# Substitutions at the interface of a nanobody and a ribonuclease P protein

The binder covers a mostly helical surface of the ribonuclease P protein component from a Clostridiales bacterium, where leucines and alanines lie among polar and charged side chains.

Target sequence: MQQQYRIRKNGHFRFVYRRGKHASGKLIRLHYVKARRIQVGFSVSRQVGGAVTRNLVKRRLRESFRHLIPDVKGGHYVFTANPASALASYQELSNQMRALLSRVDALKGAP

Starting nanobody: QVQLVESGGGLVQAGDSLTLSCAASGRTSGITSMGWFRQHPGKEREFVASIRWRTGTTYYADSVKGRFTISRDDVKNMVYLQMNSLKPEDTAVYYCAALAVTPRGTPLGETLYWGQGTQVTVSS

The predicted pose of the binder on its target:
Amino acid sequence: MQQQYRIRKNGHFRFVYRRGKHASGKLIRLHYVKARRIQVGFSVSRQVGGAVTRNLVKRRLRESFRHLIPDVKGGHYVFTANPASALASYQELSNQMRALLSRVDALKGAP
Amino acid sequence: QVQLVESGGGLVQAGDSLTLSCAASGRTSGITSMGWFRQHPGKEREFVASIRWRTGTTYYADSVKGRFTISRDDVKNMVYLQMNSLKPEDTAVYYCAALAVTPRGTPLGETLYWGQGTQVTVSS
Repeated sequence: MQQQYRIRKNGHFRFVYRRGKHASGKLIRLHYVKARRIQVGFSVSRQVGGAVTRNLVKRRLRESFRHLIPDVKGGHYVFTANPASALASYQELSNQMRALLSRVDALKGAP
Repeated sequence: QVQLVESGGGLVQAGDSLTLSCAASGRTSGITSMGWFRQHPGKEREFVASIRWRTGTTYYADSVKGRFTISRDDVKNMVYLQMNSLKPEDTAVYYCAALAVTPRGTPLGETLYWGQGTQVTVSS
């Protein structure tokens, strides 16, 4: 993930959680605040598993979003992995991400 | 719907082995993954092990790797957790979980099912 897209400060995460639209699926949750520039953060709790599992899930989420950057509106995005994400393949995580983006109206050119 | 029933929990001594079983019934054709989570007293559930249904690929939490083995019987729709060299810190309620695509599912149509849990207690 290119560094200019990353949310790094805890206060920024808390702002998006507090003010954002949200959508939830079984594997991940999304909070979204409309803004001019794209910024994204990923949160994977210890419930997901040990460090290896958490890093794998986080990497899959980062790669999924990176491929969607051309398709998303400007804004601040926080994706949170639920424990069930440890059961999911890359494709299952990626599919849910796109569906959540649609639900918060974050995709460009929606019909 | 998918129903999950765990069995095989109990009280054992450190160093002992146990096998947990989880039987899946109902609309099981959509299951893509099954696995085990555990909940220590006063803590949130944590991942233990999972198996991808079609390929048989397994994943383990670092804390159990080398001691626990997950396996499946895809004819009987059973998942097993063989727990060897048990330690007091393995004491928890163990939950079977299944991830399934529903017949009418969209990407958000994956459904997560949980069993009722089975207690494993390891005394020193």

All structures and binding outcomes here are computer predictions, and none has been measured. At the outset, binder S33, F37 and L99 rest against target L87, while binder T32 and R52 make polar contacts with target E92. Binder P107 and L108 lie along the target helix that runs through N95 to R103. Each mutant is made from, and compared with, the incumbent, the best design so far.

## CDR3 and its neighbours

T111D, in CDR3, is predicted to strengthen binding and is kept. Both side chains only graze target K26, although aspartate may benefit from its positive charge. Binder Y59 also gains contact with target L56 and a hydrogen bond to R60, so the cause need not be local.

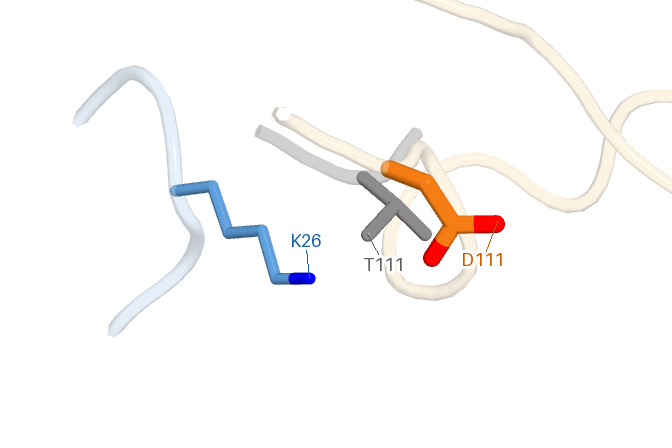
T111D beside target K26, with the old side chain in gray, the new in orange and the target in blue. In every panel, a dashed line is a polar contact in that particular model; some don't hold up in repeat predictions, and the text doesn't count them.

P107D/E110Y is also predicted to strengthen binding and becomes the incumbent. Binder D107 forms a salt bridge with target R103. Tyrosine at 110 replaces a negative charge near target E92 with a ring lying against L27 and E92, plausibly trading repulsion for packing. Either substitution could be responsible.

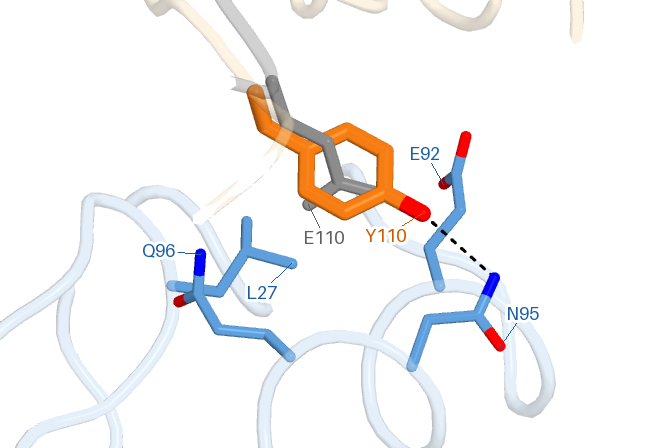
E110Y among target L27, E92, N95 and Q96.

With S33A/L112F, predicted binding strengthens again, and both are carried forward. In CDR1, alanine gives up a hydrogen bond to the backbone of target L87 but still sits against that residue. Phenylalanine extends the reach of position 112 from target A84 to L87, which binder F47 and S50 now meet too. Fuller burial of this leucine may outweigh the lost bond.

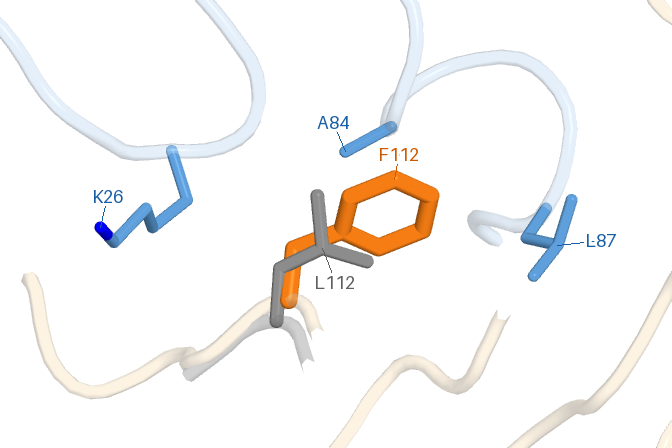
L112F with target K26, A84 and L87.

## CDR2 and the margins of the site

The CDR2 pair T55S/T57I leaves predicted binding about the same and is not adopted. Neither position has a lasting contact with the target before or after.

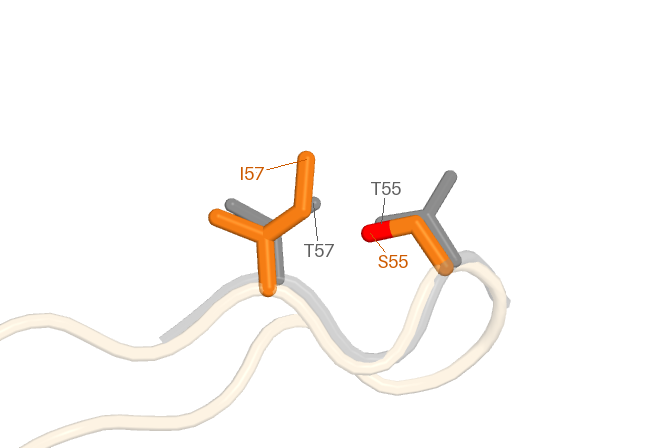
T55S/T57I, with no target residue near enough to show.

Y59K/F112W is predicted to weaken binding, so the incumbent stands. Binder K59 gains a hydrogen bond to the backbone of target A86 but brings positive charge close to R60. Tryptophan retains contact with target A84 and L87 and adds K26. Repulsion is a plausible cause, though a cost from the larger ring cannot be excluded.

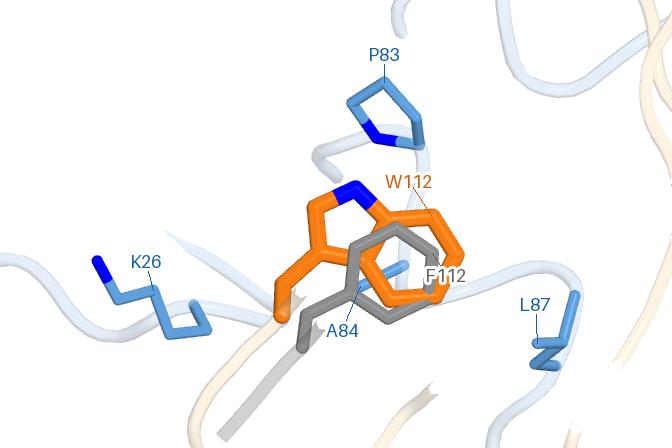
F112W with target K26, P83, A84 and L87.

Little changes in predicted binding with S50G/D111T, which is set aside. Glycine loosens the contact with target L87, and threonine brushes target K26 as aspartate did. Since this mutant undoes T111D, aspartate appears dispensable in this setting.

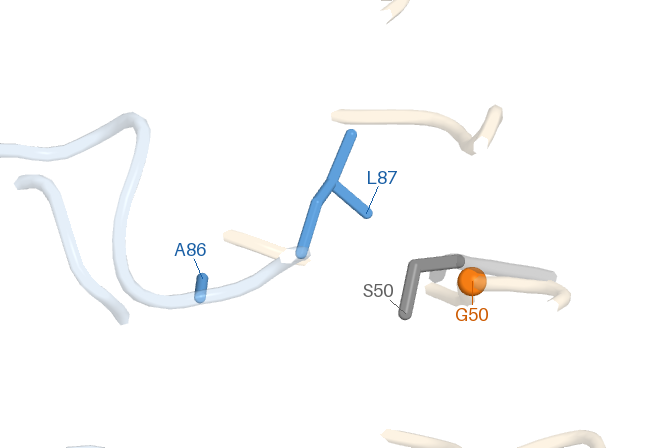
S50G beside target A86 and L87.

R104S is likewise predicted to be neutral and is not kept. Neither side chain at this CDR3 position steadily engages the target.

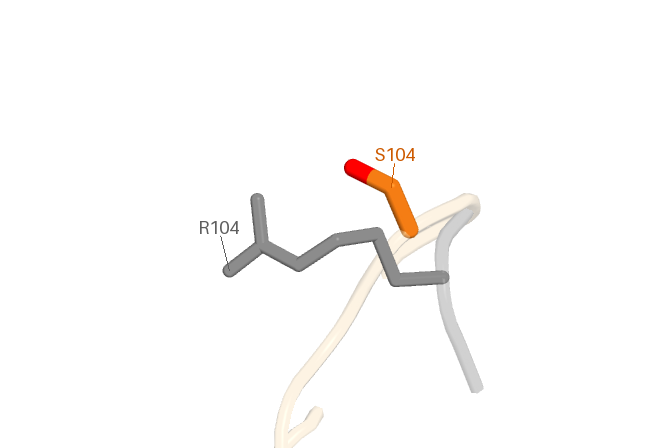
R104S, with no target residue within drawing distance.

## CDR1 and the other binding loops

A33R/D107N is predicted to weaken binding greatly and is discarded. The mutant cannot be placed reliably on the target, so its contacts are unknown. In the incumbent, A33 sits against target L87, and D107 now rests on target A99. Arginine may be too large for the first site, but the two effects cannot be separated.

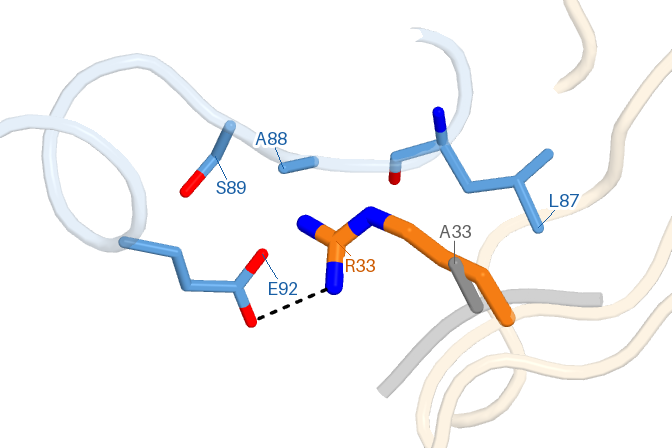
A33R with target L87, A88, S89 and E92.

Predicted binding also weakens sharply with G35V/F112M, which yields no dependable complex and is dropped. Valine adds a branched side chain where glycine just reached target L87, while methionine removes the ring covering target A84 and L87. Either could disturb the fit around the leucine.

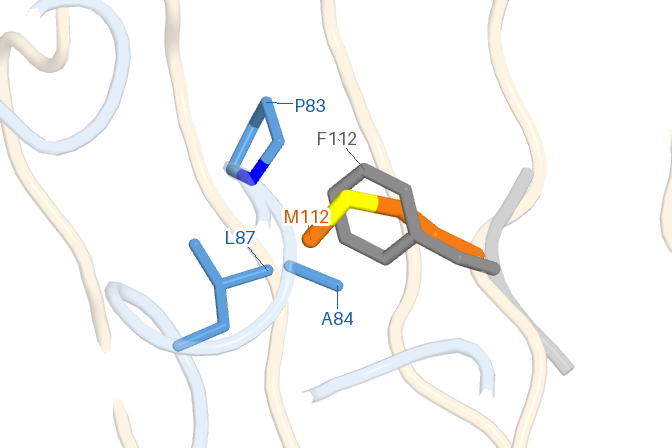
F112M overlaid on the earlier design's pose, with target P83, A84 and L87.

G30S/R54K/T102S/G105P is predicted to strengthen binding, and all four enter the incumbent. Binder positions 30, 54 and 102 remain without steady target contacts, and P105 only skims target R103. The contacts do not explain the gain, although proline might stiffen CDR3 in a useful shape.

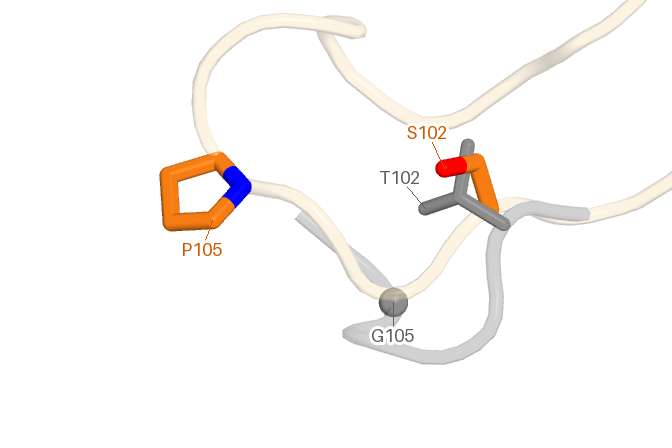
G105P and T102S, with the old binder overlaid on the new pose and no target residue near enough to show.

## CDR3 along the target helix

K54R/P105G/L108F/F112L is predicted to weaken binding and is rejected. Binder L108 lay against target Q96, A99 and L100, with a hydrogen bond from its backbone to Q96. Phenylalanine, though larger, makes only glancing contact. Binder L112 keeps target A84 but loses K26 and L87, and binder F47 and S50 also leave L87. Poorer packing at either patch could contribute.

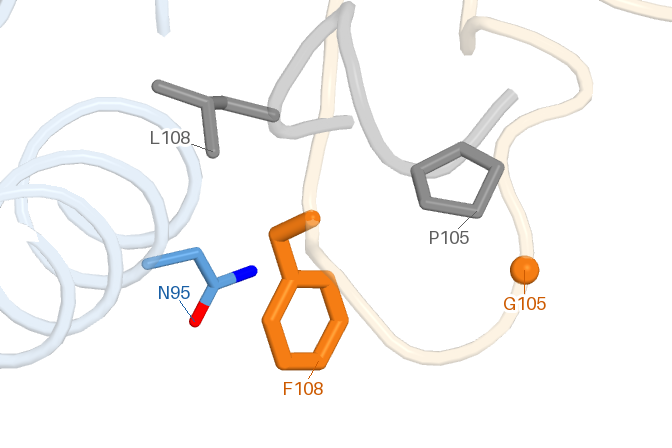
L108F and P105G near target N95, with the old binder overlaid on the new pose.

For S30G/A33S/Y110L/F112L, the predicted weakening is large, and the incumbent remains. Binder L110 keeps target L27 and E92 but loses the tyrosine's contacts with N95 and Q96, including the hydrogen bond to N95. Target L87 again loses contact with binder positions 47, 50 and 112. Binder S33 restores its hydrogen bond to that leucine's backbone, apparently without compensating.

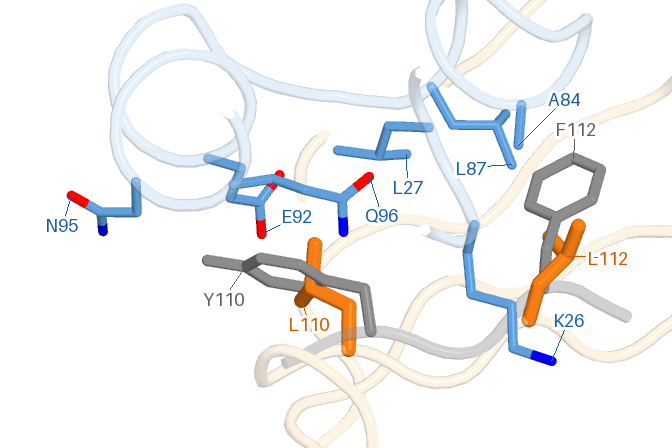
Y110L and F112L with target K26, L27, A84, L87, E92, N95 and Q96.

T32G/Y110L is predicted to weaken binding and is not retained. Glycine removes the threonine's hydrogen bond to target E92, and leucine holds only target L27 of the tyrosine's partners. The backbone bond from binder L108 to target Q96 also disappears, suggesting a looser hold along the helix.

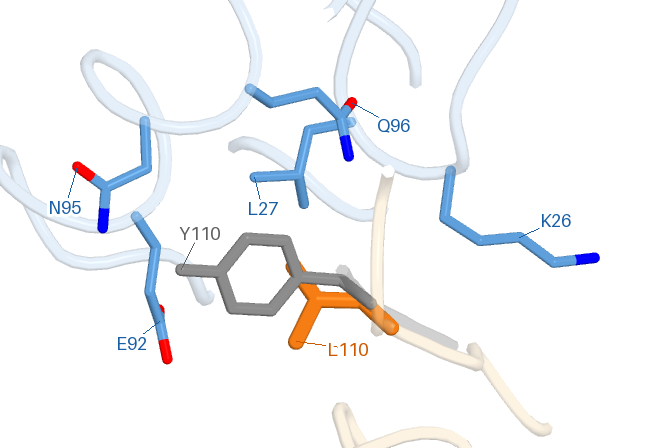
Y110L among target K26, L27, E92, N95 and Q96.

## The surroundings of target L87

G35K/R52N/T106Q/F112T is predicted to weaken binding severely and is discarded. No trustworthy complex emerges, leaving only the old contacts as a guide. Binder R52 joined the backbone of target L87 to the charged side chain of E92, a link the shorter, neutral asparagine is unlikely to reproduce. Lysine at binder position 35 may also crowd target L87 just as threonine at 112 uncovers it.

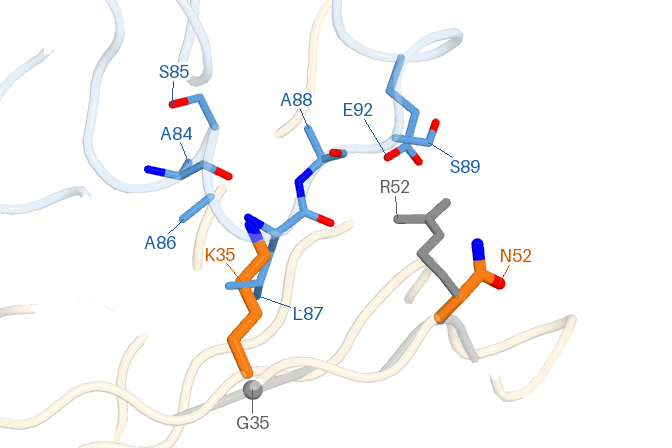
R52N and G35K overlaid on the earlier design's pose, with target A84 through S89 and E92.

A steep fall in predicted binding likewise rules out A98M/L99V/Y110H/F112Y. Its placement is uncertain, but binder positions 98, 99 and 112 all bordered target L87, so altered size and polarity may spoil that fit. Histidine at 110 may also fall short of target N95.

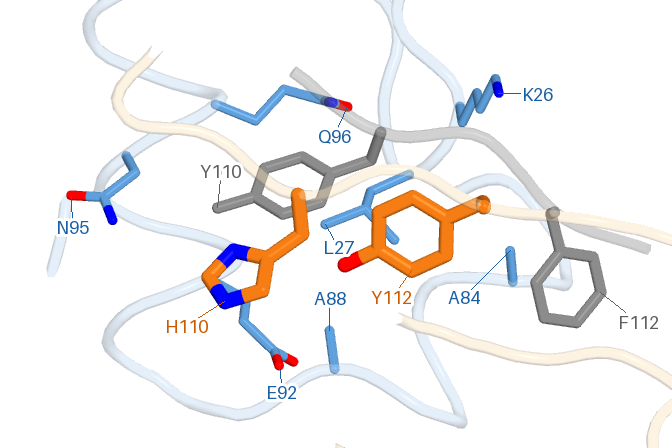
F112Y and Y110H with target K26, L27, A84, A88, E92, N95 and Q96.

L99F/L108T/D111T/F112Y is predicted to weaken binding greatly and is dropped. Binder F99 adds contact with target E92, T108 loses target A99 but hydrogen-bonds to R103, and T111 settles against target K26. However, binder Y112, A33, F47 and S50 all lose their packing with target L87. The added contacts seem a poor exchange for enclosing that leucine.

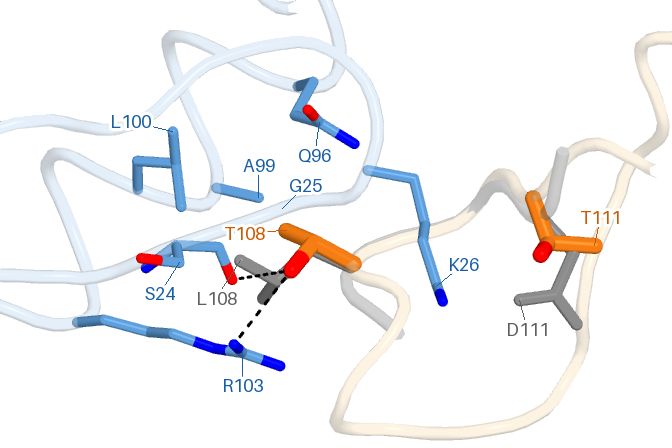
L108T and D111T with target S24, G25, K26, Q96, A99, L100 and R103.

With A33V/R52P/A97G/F112I, predicted binding weakens drastically, and the incumbent holds. All four binder positions previously lay at or near target L87, and the mutant has no reliable bound structure. Proline cannot supply the arginine's hydrogen bond or salt bridge, though the other substitutions may share the blame.

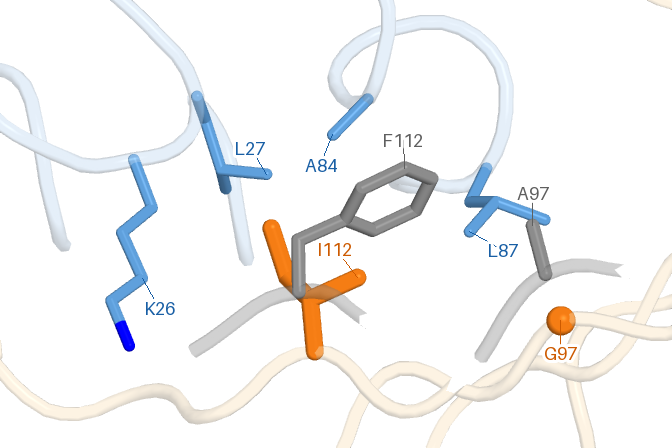
F112I and A97G with target K26, L27, A84 and L87.

## The whole interface

The best design carries G30S/S33A/R54K/T102S/G105P/P107D/E110Y/T111D/L112F. It is predicted to bind far more strongly than the starting nanobody, and its interface is modelled with confidence.

Final sequence: QVQLVESGGGLVQAGDSLTLSCAASGRTSSITAMGWFRQHPGKEREFVASIRWKTGTTYYADSVKGRFTISRDDVKNMVYLQMNSLKPEDTAVYYCAALAVSPRPTDLGYDFYWGQGTQVTVSS

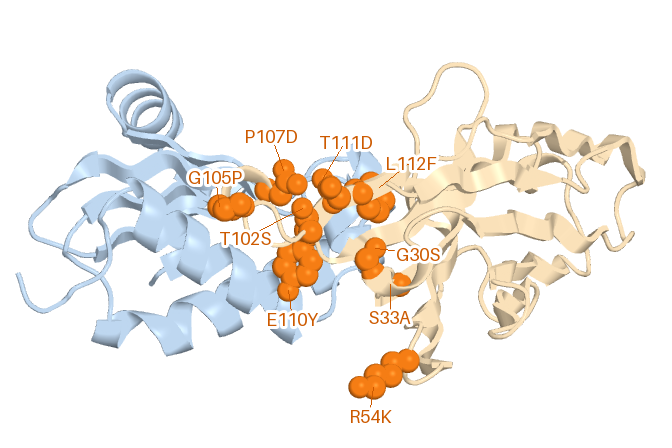
The final complex, with the target in pale blue, the binder in pale orange and side chains that differ from the start as orange spheres.

The predictions favor a close, mostly nonpolar enclosure of target L87, built from binder A33, F37, F47, S50, L99 and F112. Beside it, they favor a hydrogen-bonding threonine at binder position 32 and a long, positive arginine at 52, both facing target E92. Along the target helix, the preferred binder residues are an aliphatic leucine at 108 and a tyrosine at 110, which offers both a broad ring and a hydrogen bond. Binder positions 55, 57 and 104 tolerate the substitutions tried.

The predictions disfavor mutants that add bulk at binder positions 33 or 35, replace R52, L108, Y110 or F112, or set like charges beside target E92 or R60. Because most substitutions come in groups, these preferences are inferred from the overall pattern, and few can be pinned on a single residue.